# Shaping a nanobody against a Bacillus carrier domain

A phenylalanine is the only aromatic residue in the site considered here, a mostly helical surface of small, aliphatic and acidic side chains on a carrier domain-containing protein from Bacillus. The binder is a nanobody. All structures are predictions, and every effect on binding is inferred from how well the modelled interface rates, not measured.

Target sequence: MSTLKTVKENLIQSVIASVLAVISEKGLKPVEELKIDGSPVEYAGDVGMFISALIELHDIFELNFEIDLNEVGTKFLTIESLVEYFMIRIVDEKI

Starting nanobody: EVQLVESGGGLVQAGGSLRLSCVASGITLSKYHNAWYRQPPGNERDWVATIVRSRRVYADSVKGRFTVSRDNAKNTLYLQMNSLEPEDTATYYCWDLKHLIWGQGTLVTVSS

Backbone model:
């Protein structure tokens, strides 16, 4: 098993866990009810709560917030796309 | 030298409890994100629990039995394991997101 493979697997799990925890808290939904293909805006309750979650997630991952707020409602259609966004940002800035 | 050191593993009977510790040296643990993983003998590493800020998330197989916590003043991550089952037998590793590192692991063996 390669060390790089393990780092990537741990990182993916870290991103998933953080996204689910923050969205769950904003939307007052148990983590178990959040689906990978579900809408993070809907799970957070509204666009404003979702923006709050995005800001917190950028802080958790130590990333500058660079998302165009006019695009937030259409940029992240699924939890999967949100996880992919953070994976790309973290890899580009830390690895 | 930068490292994470897991400890507290051992042999315990089913139904028992153990508390694992992970002490960071040479670095400060992430104040936002740490996790526990485990690797059962002959199997892939599995995620166990994550603490993100004050939020805790658990794998379904350990919910209600395990509790993750972090003491930033002691630079230590903990895993309290209760109601242990033979299926919990594994080497347990802690993970620090900020530094992308894990320790050498601590072996937990749960006997029937």
């Amino acid at each position: 098993m390669s060390t790089l493979k393990t780092v990537k697997e741990n990182l993916i799990q870290s991103v998933i866990a953080s996204v689910l925890a923050v969205i769950s808290e904003k939307g007052l939904k148990p983590v178990e009810e959040l689906k990978i293909d579900g809408s993070p805006v809907e799970y957070a309750g509204d666009v404003g709560m979702f923006i709050s979650a995005l800001i917190e997630l950028h802080d958790i991952f130590e990333l500058n917030f660079e998302i165009d707020l006019n695009e937030v409602g259409t940029k992240f259609l699924t939890i999967e796309s949100l996880v992919e966004y953070f994976m790309i940002r973290i890899v580009d800035e830390k690895i | 030298e930068v490292q994470l050191v897991e400890s507290g593993g051992g042999l315990v009977q089913a139904g028992g409890s153990l508390r694992l510790s992970c002490v960071a040296s040479g670095i400060t643990l992430s104040k936002y994100h740490n996790a526990w993983y485990r690797q059962p003998p002959g199997n892939e590493r599995d995620w166990v629990a994550t603490i993100v800020r004050s939020r805790r998330v658990y794998a379904d197989s350990v919910k209600g039995r395990f509790t993750v916590s972090r003491d930033n003043a002691k630079n230590t991550l903990y895993l309290q394991m209760n109601s242990l089952e033979p299926e919990d037998t594994a080497t347990y590793y802690c993970w620090d997101l900020k530094h992308l590192i894990w320790g050498q692991g601590t072996l937990v063996t749960v006997s029937s």

Numbering runs sequentially along each chain and follows no antibody scheme. At the start, the binder's CDR3 reaches that phenylalanine, Phe61, while CDR2 faces the target's Glu25, Glu56 and Asp59, and framework aromatics lie along its first helix. Each round applies swaps to the reference, the best nanobody up to that point.

## Round 1

Ser30Ala/Leu97Met/His99Tyr alters CDR1 and CDR3. Of the original residues, only Leu97 has steady contacts, with the target's Ser14 and Phe61.

The variant is predicted to bind better and becomes the reference, with all three swaps. Met97 keeps those partners and adds target Leu11, while binder Leu100 gains target Val7. Ala30 and Tyr99 make no lasting contact. Flexible methionine may fill this hydrophobic patch better, though its contribution is not isolated.

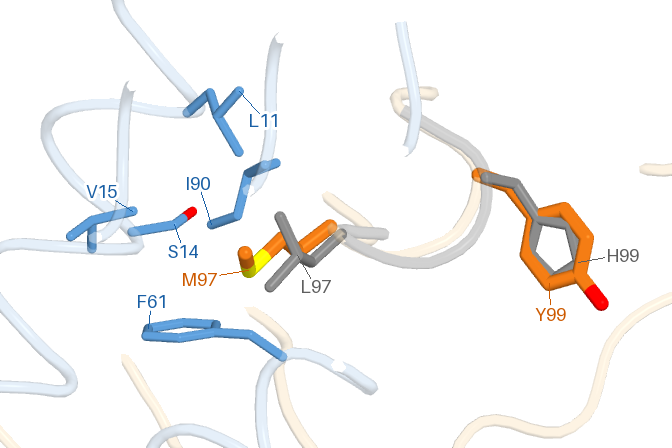
Leu97Met and His99Tyr beside target Leu11, Ser14 and Phe61, with old side chains gray, new ones orange and target residues blue. Each close-up shows one of several predicted models, with close polar atoms joined by dashes; the text follows the consensus of the predictions, so the two can differ.

## Round 2

Lys31Arg/Asn34Leu changes two CDR1 residues that have no steady hold on the target.

The pair is predicted to diminish binding sharply. Neither new side chain engages the target, although binder Trp102 picks up target Met1 and Ser2. The contacts do not explain the loss.

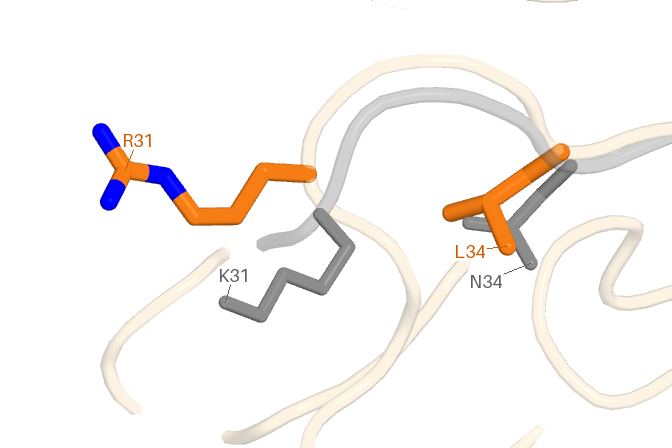
Lys31Arg and Asn34Leu, with no target residue close enough to draw.

## Round 3

In Tyr32Thr/Arg53Glu, the outgoing CDR1 tyrosine rests on target Ile60. The CDR2 arginine also lies against Ile60 and forms salt bridges with target Glu56 and Asp59.

This design underperforms in silico. Thr32 loses touch, binder Trp102 gains target Ser2, and Glu53 places a negative charge beside Glu56 and Asp59. Repulsion is a plausible cause, though the lost tyrosine may contribute.

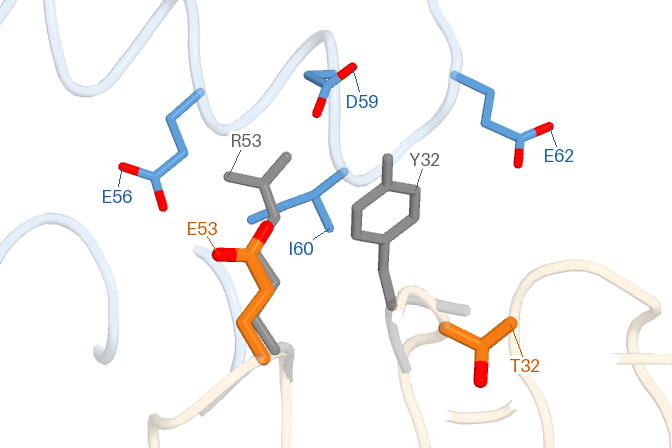
Arg53Glu and Tyr32Thr near target Glu56, Asp59, Ile60 and Glu62.

## Round 4

Arg53Lys/Val57Ile/Met97Gly replaces the arginine facing target Glu56 and Asp59, a CDR2 valine on Ala21, and the methionine on Leu11, Ser14 and Phe61.

Predicted binding is far worse, and no reliable complex emerges. Lysine retains the charge and isoleucine adds little bulk, whereas glycine removes a whole hydrophobic side chain. That makes Met97Gly a natural suspect, without clearing the others.

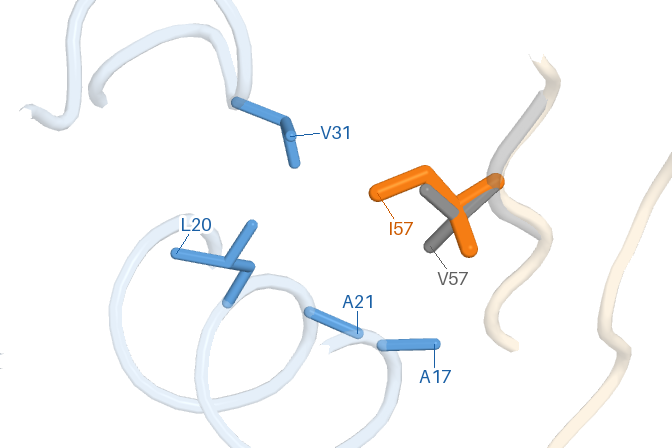
Val57Ile near target Ala17, Leu20, Ala21 and Val31, with the variant laid onto the reference pose.

## Round 5

Arg55Phe/Leu100Val acts on both ends of the interface. Arg55 in CDR2 lies across target Ala21, Val22 and Glu25 and pairs with the charges of Glu25 and Glu56; Leu100 in CDR3 touches target Val7 and Ile95.

The swaps are predicted to diminish binding greatly, leaving the nanobody's placement uncertain. Phenylalanine cannot form salt bridges, and valine may be too short to replace leucine.

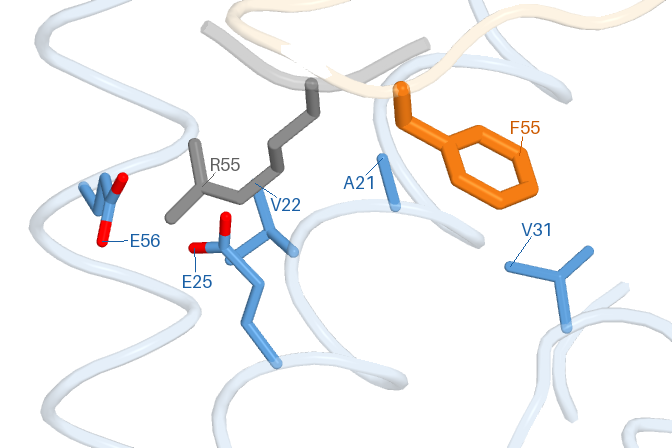
Arg55Phe among target Ala21, Val22, Glu25, Val31 and Glu56.

## Round 6

Val52Leu/Arg55Leu stays within CDR2, where Val52 sits against target Ser18 and Ile60 and Arg55 bridges Glu25 and Glu56.

In silico, the variant underperforms badly and finds no dependable pose. As in round 5, an uncharged group replaces Arg55, suggesting that its charge matters. The larger Leu52 may also crowd the helix.

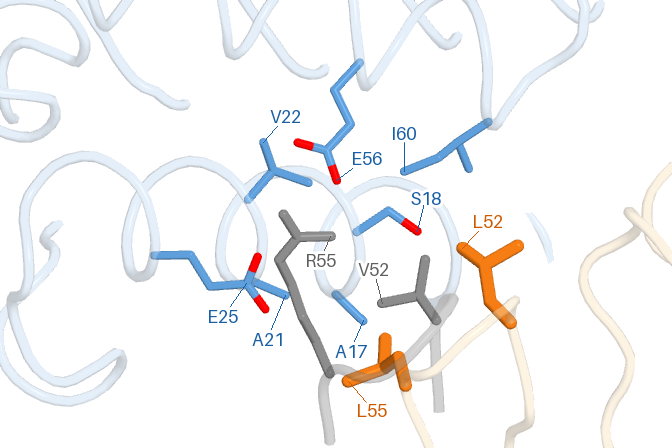
Arg55Leu and Val52Leu near target Ala21, Glu25, Glu56, Ser18 and Ile60.

## Round 7

Leu29Ile/His33Val edits CDR1. Leu29 has no regular partner, while His33 leans on target Ser14 and hydrogen-bonds to it.

Together the swaps are predicted to boost binding, and both enter the reference. Ile29 stays off the target, and Val33 only grazes Ser14, Ser18 and Ile60. The hydrogen bond appears dispensable; a compact side chain may sit more easily here, but the contacts offer no clear explanation.

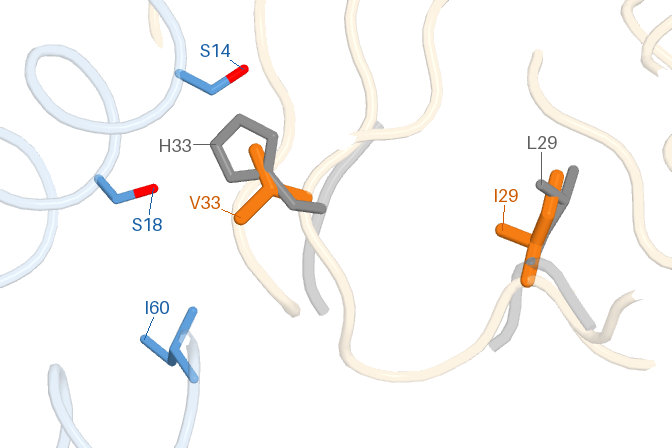
His33Val and Leu29Ile, with target Ser14, Ser18 and Ile60.

## Round 8

Met97Gln/Leu100Phe changes the CDR3 residues that cover target Leu11, Ser14 and Phe61, and Val7 and Ile95, respectively.

The design is predicted to bind much worse, with no trustworthy arrangement of the chains. Glutamine resembles methionine in length but brings a polar amide to a greasy patch, and the ring at 100 may be too bulky.

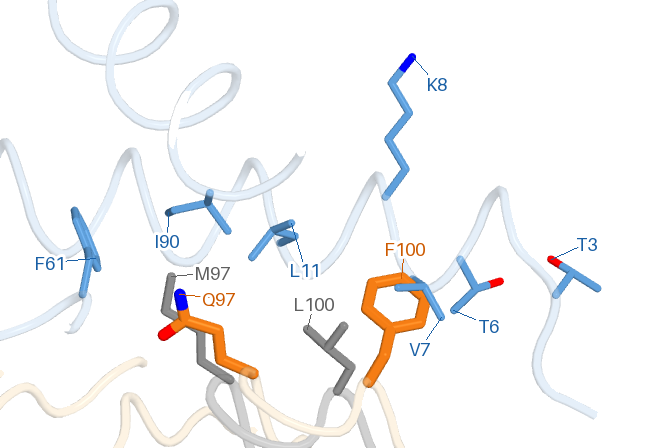
Met97Gln and Leu100Phe near target Val7, Leu11 and Phe61, with the variant laid onto the reference pose.

## Round 9

Tyr32Thr/Arg53Tyr removes a tyrosine that now rests on target Glu62, along with the arginine contacting Glu56, Asp59 and Ile60.

Predicted binding is essentially unchanged, and the reference stands. Thr32 makes no steady contact, while Tyr53 keeps Ile60 without the salt bridges. Packing on Ile60 may therefore be enough here. Round 3 shares Tyr32Thr, which points toward Glu53 as the problem there, although the references differ.

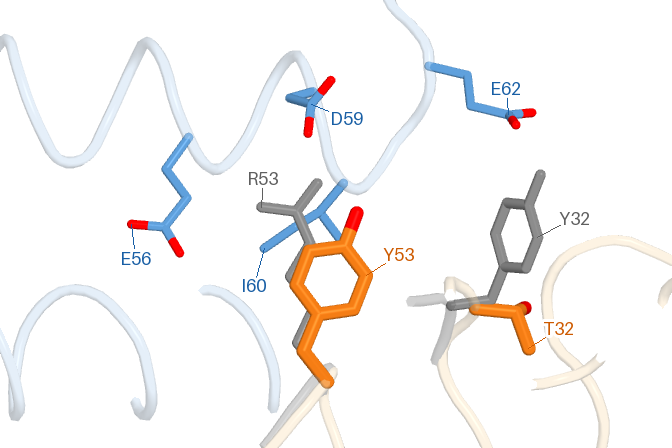
Arg53Tyr and Tyr32Thr beside target Glu56, Asp59, Ile60 and Glu62.

## Round 10

Val33Trp/Arg53Leu exchanges the valine skimming target Ser14, Ser18 and Ile60, and the arginine paired with Glu56 and Asp59.

A steep loss of binding is predicted, and the model cannot place the nanobody with confidence. Tryptophan may overfill the space at 33, while leucine offers neither arginine's charge nor tyrosine's polar ring.

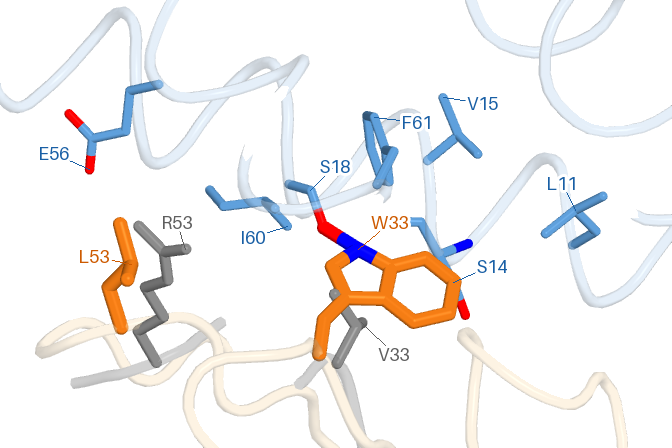
Val33Trp and Arg53Leu near target Ser14, Ser18, Glu56, Ile60 and Phe61.

## Round 11

Arg53Phe/Met97Asp replaces the arginine at target Glu56, Asp59 and Ile60, and the methionine at Leu11, Ser14 and Phe61.

The variant underperforms by a wide margin in silico and docks differently. Phe53 has no stable partner, while Asp97 forms a salt bridge with target Lys26 and a hydrogen bond with target Ser52. A carboxylate probably suits the original hydrophobic patch poorly, and these new polar contacts do not compensate.

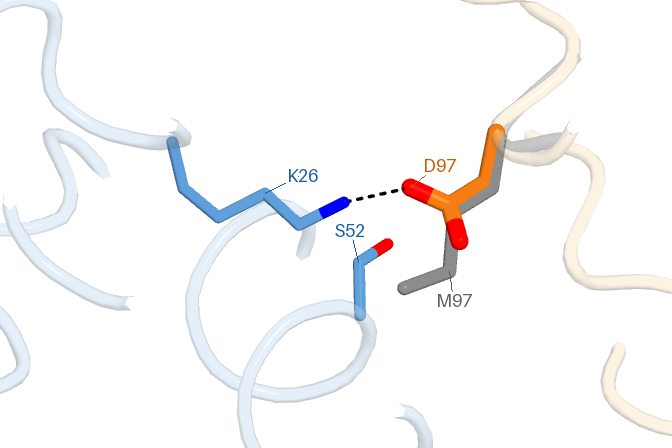
Met97Asp with target Lys26 and Ser52, the old binder being laid onto the new pose.

## Round 12

Val52Gly/Val57Ala/Leu100Phe alters residues lying on target Ser18, on Ala21, and on Val7 and Ile95, respectively.

It is predicted to bind far worse, and no convincing complex forms. Trimming both valines probably strips away CDR2's close fit to the helix. Phe100, shared with round 8, may add to the damage.

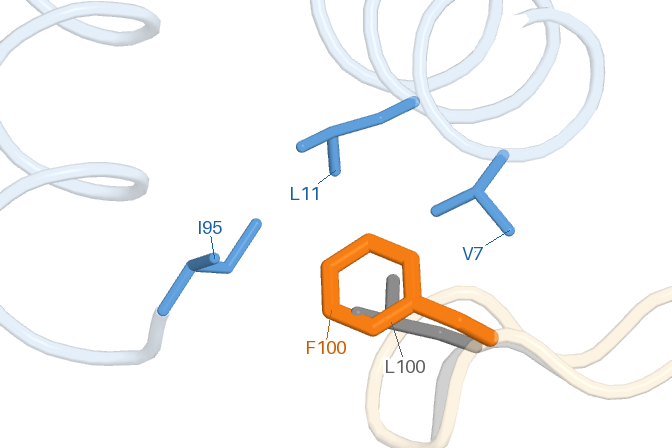
Leu100Phe near target Val7, Leu11 and Ile95, with the variant laid onto the reference pose.

## Round 13

Tyr32Lys/Val52Leu/Leu100Thr touches all three CDRs, at residues contacting target Glu62, Ser18, and Val7 with Ile95.

The combination is predicted to diminish binding severely, with the pose unresolved. Lysine could in principle pair with Glu62, but Leu52 may fit poorly, as suspected in round 6, and threonine offers Val7 less hydrophobic surface.

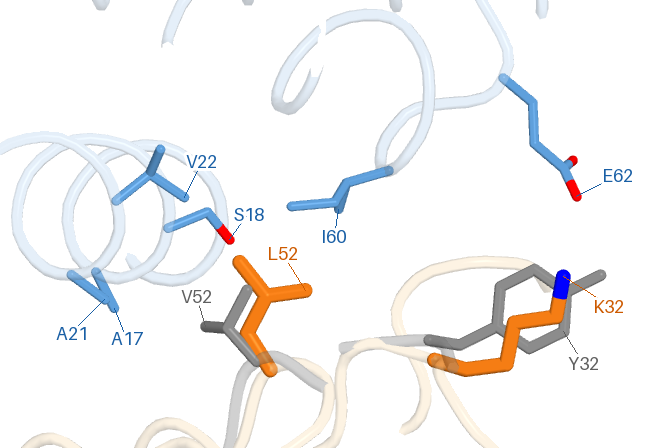
Val52Leu and Tyr32Lys near target Ser18, Ile60 and Glu62, with the variant laid onto the reference pose.

## Round 14

Val52Ala/Val57Ile/Lys98Ile changes the valines on target Ser18 and Ala21, plus a CDR3 lysine that forms a salt bridge with Glu62.

This design heavily underperforms in silico and lacks a credible pose. Resizing the valines may disturb their fit, and isoleucine cannot pair with glutamate. The effects cannot be separated.

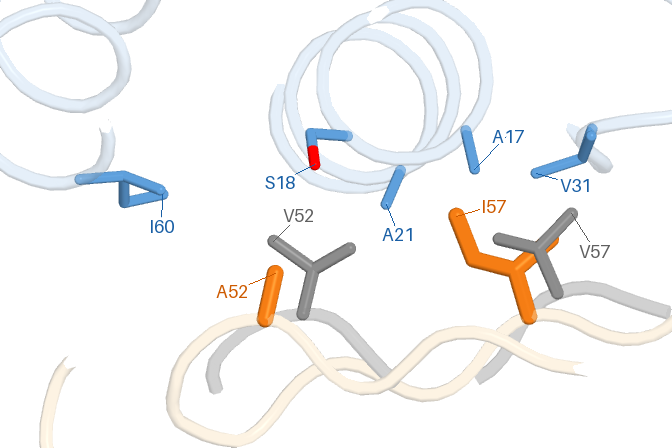
Val57Ile and Val52Ala near target Ala17, Ser18, Ala21, Val31 and Ile60.

## Round 15

In Tyr32Gly/Val33Ile/Lys98Ile, the outgoing tyrosine and lysine both contact target Glu62, and the valine brushes Ser14, Ser18 and Ile60.

The variant is predicted to bind worse. Ile33 settles against Ile60 and Phe61, but Gly32 has no steady partner and Ile98 only skims Ile60 and Glu62. Binder Arg53 also loses its salt bridge to target Glu56. The lost charge pairing may outweigh the added packing.

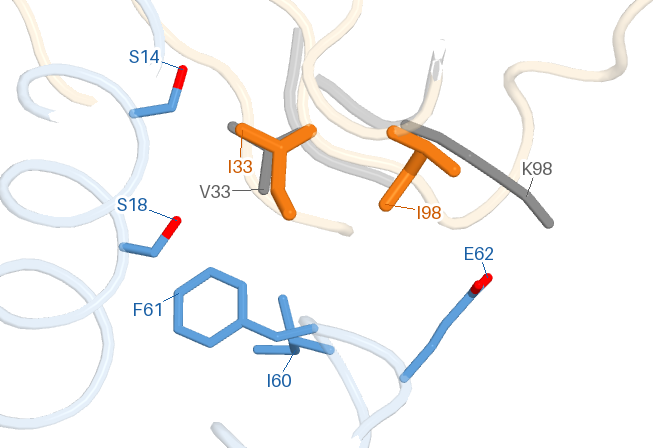
Val33Ile and Lys98Ile beside target Ser14, Ser18, Ile60, Phe61 and Glu62.

## Round 16

Tyr32Ser/Val33Asn/Arg53Ile replaces the tyrosine on target Glu62, the valine near Ser14 and Ser18, and the arginine at Glu56, Asp59 and Ile60.

Binding is predicted to diminish drastically. Asn33 hydrogen-bonds to Ser18 and the backbone of Ser14, yet Ser32 and Ile53 hold nothing steadily. Unlike Tyr53, Ile53 gives up Ile60 as well as the salt bridges, which may explain part of the loss.

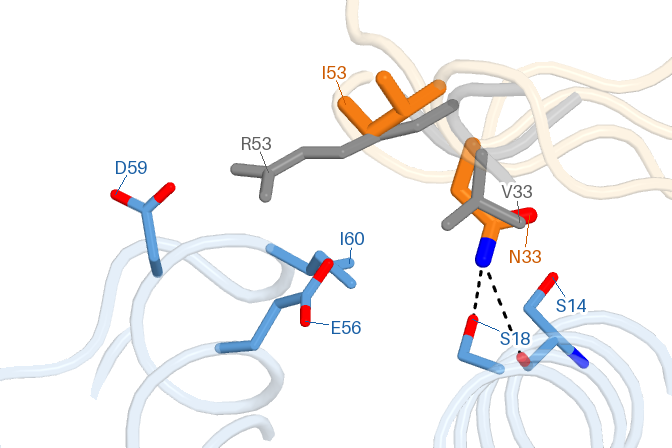
Val33Asn and Arg53Ile near target Ser14, Ser18, Glu56, Asp59 and Ile60.

## Round 17

Val52Thr/Arg53Ile alters neighbouring CDR2 residues, one on target Ser18 and the other on Glu56, Asp59 and Ile60.

The pair is predicted to bind much worse, and its docking is uncertain. Threonine preserves valine's shape but adds polarity, which may be unwelcome. Ile53, shared with round 16, is at least as plausible a cause.

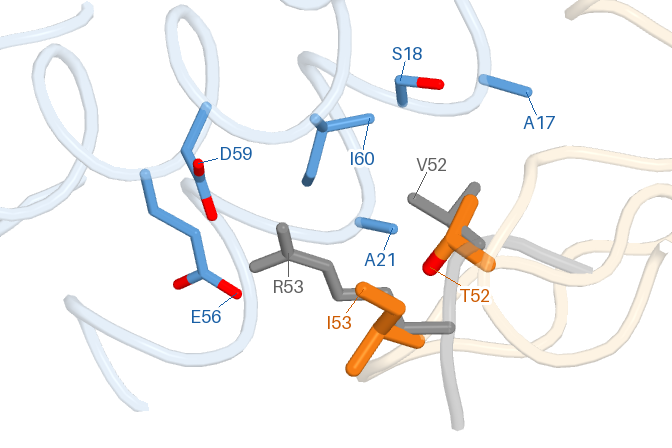
Val52Thr and Arg53Ile near target Ser18, Glu56, Asp59 and Ile60, with the variant laid onto the reference pose.

## Round 18

Tyr32Asp/Asn34Leu returns to CDR1, where Tyr32 touches target Glu62 and Asn34 has no consistent contact.

The variant outperforms the reference in silico, and both swaps are kept. Neither new residue contacts the target steadily, so any benefit is presumably indirect, perhaps through loop shape. Leu34 also appears in round 2, implying that the loss there reflects Lys31Arg or the surrounding sequence.

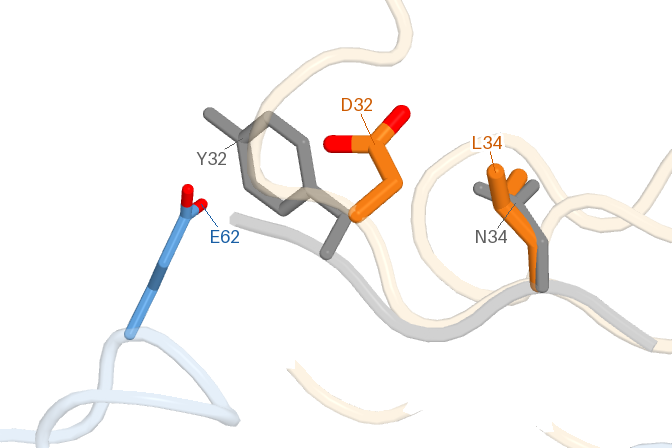
Tyr32Asp and Asn34Leu, with target Glu62.

## What the target asks of a binder

The best design overall comes from round 18 and carries Leu29Ile/Ser30Ala/Tyr32Asp/His33Val/Asn34Leu/Leu97Met/His99Tyr. It has a confidently modelled interface and is predicted to bind far better than the starting nanobody.

Final nanobody: EVQLVESGGGLVQAGGSLRLSCVASGITIAKDVLAWYRQPPGNERDWVATIVRSRRVYADSVKGRFTVSRDNAKNTLYLQMNSLEPEDTATYYCWDMKYLIWGQGTLVTVSS

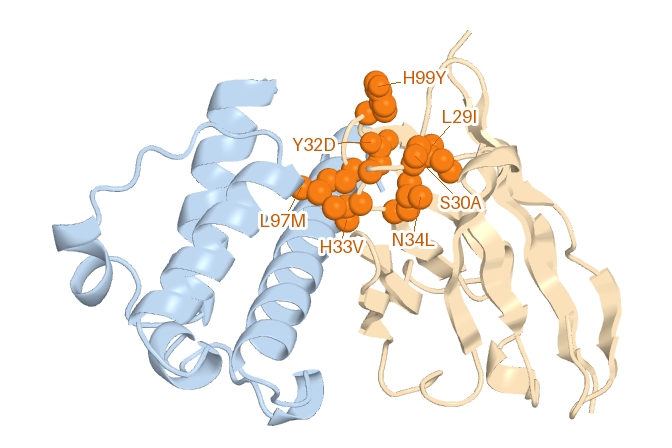
The final complex, with the target pale blue, the binder pale orange and side chains that differ from the start as orange spheres.

The predictions favor hydrophobic CDR3 side chains, with methionine at 97 covering target Leu11, Ser14 and Phe61, and leucine at 100 on Val7. In CDR2 they favor valines at 52 and 57, fitted against target Ser18, Ile60 and Ala21. Binder Tyr37, Trp47, Trp95 and Trp102 line the target's first helix, though none is varied here.

At the acidic rim, the preferred designs present positive charge: Arg55 to target Glu25 and Glu56, Arg53 to Glu56 and Asp59, Lys98 to Glu62, and the untested Lys63 to Glu32. Tyrosine appears tolerable at 53, where it preserves the Ile60 contact. CDR1 needs little direct contact, and a compact valine serves at 33.

The predictions argue against acidic or aliphatic residues at 53, uncharged residues at 55, polar residues or glycine at 97, great bulk at 33, and replacing Val52, Val57 or Leu100. Because every round combines swaps, these preferences remain inferences about individual positions.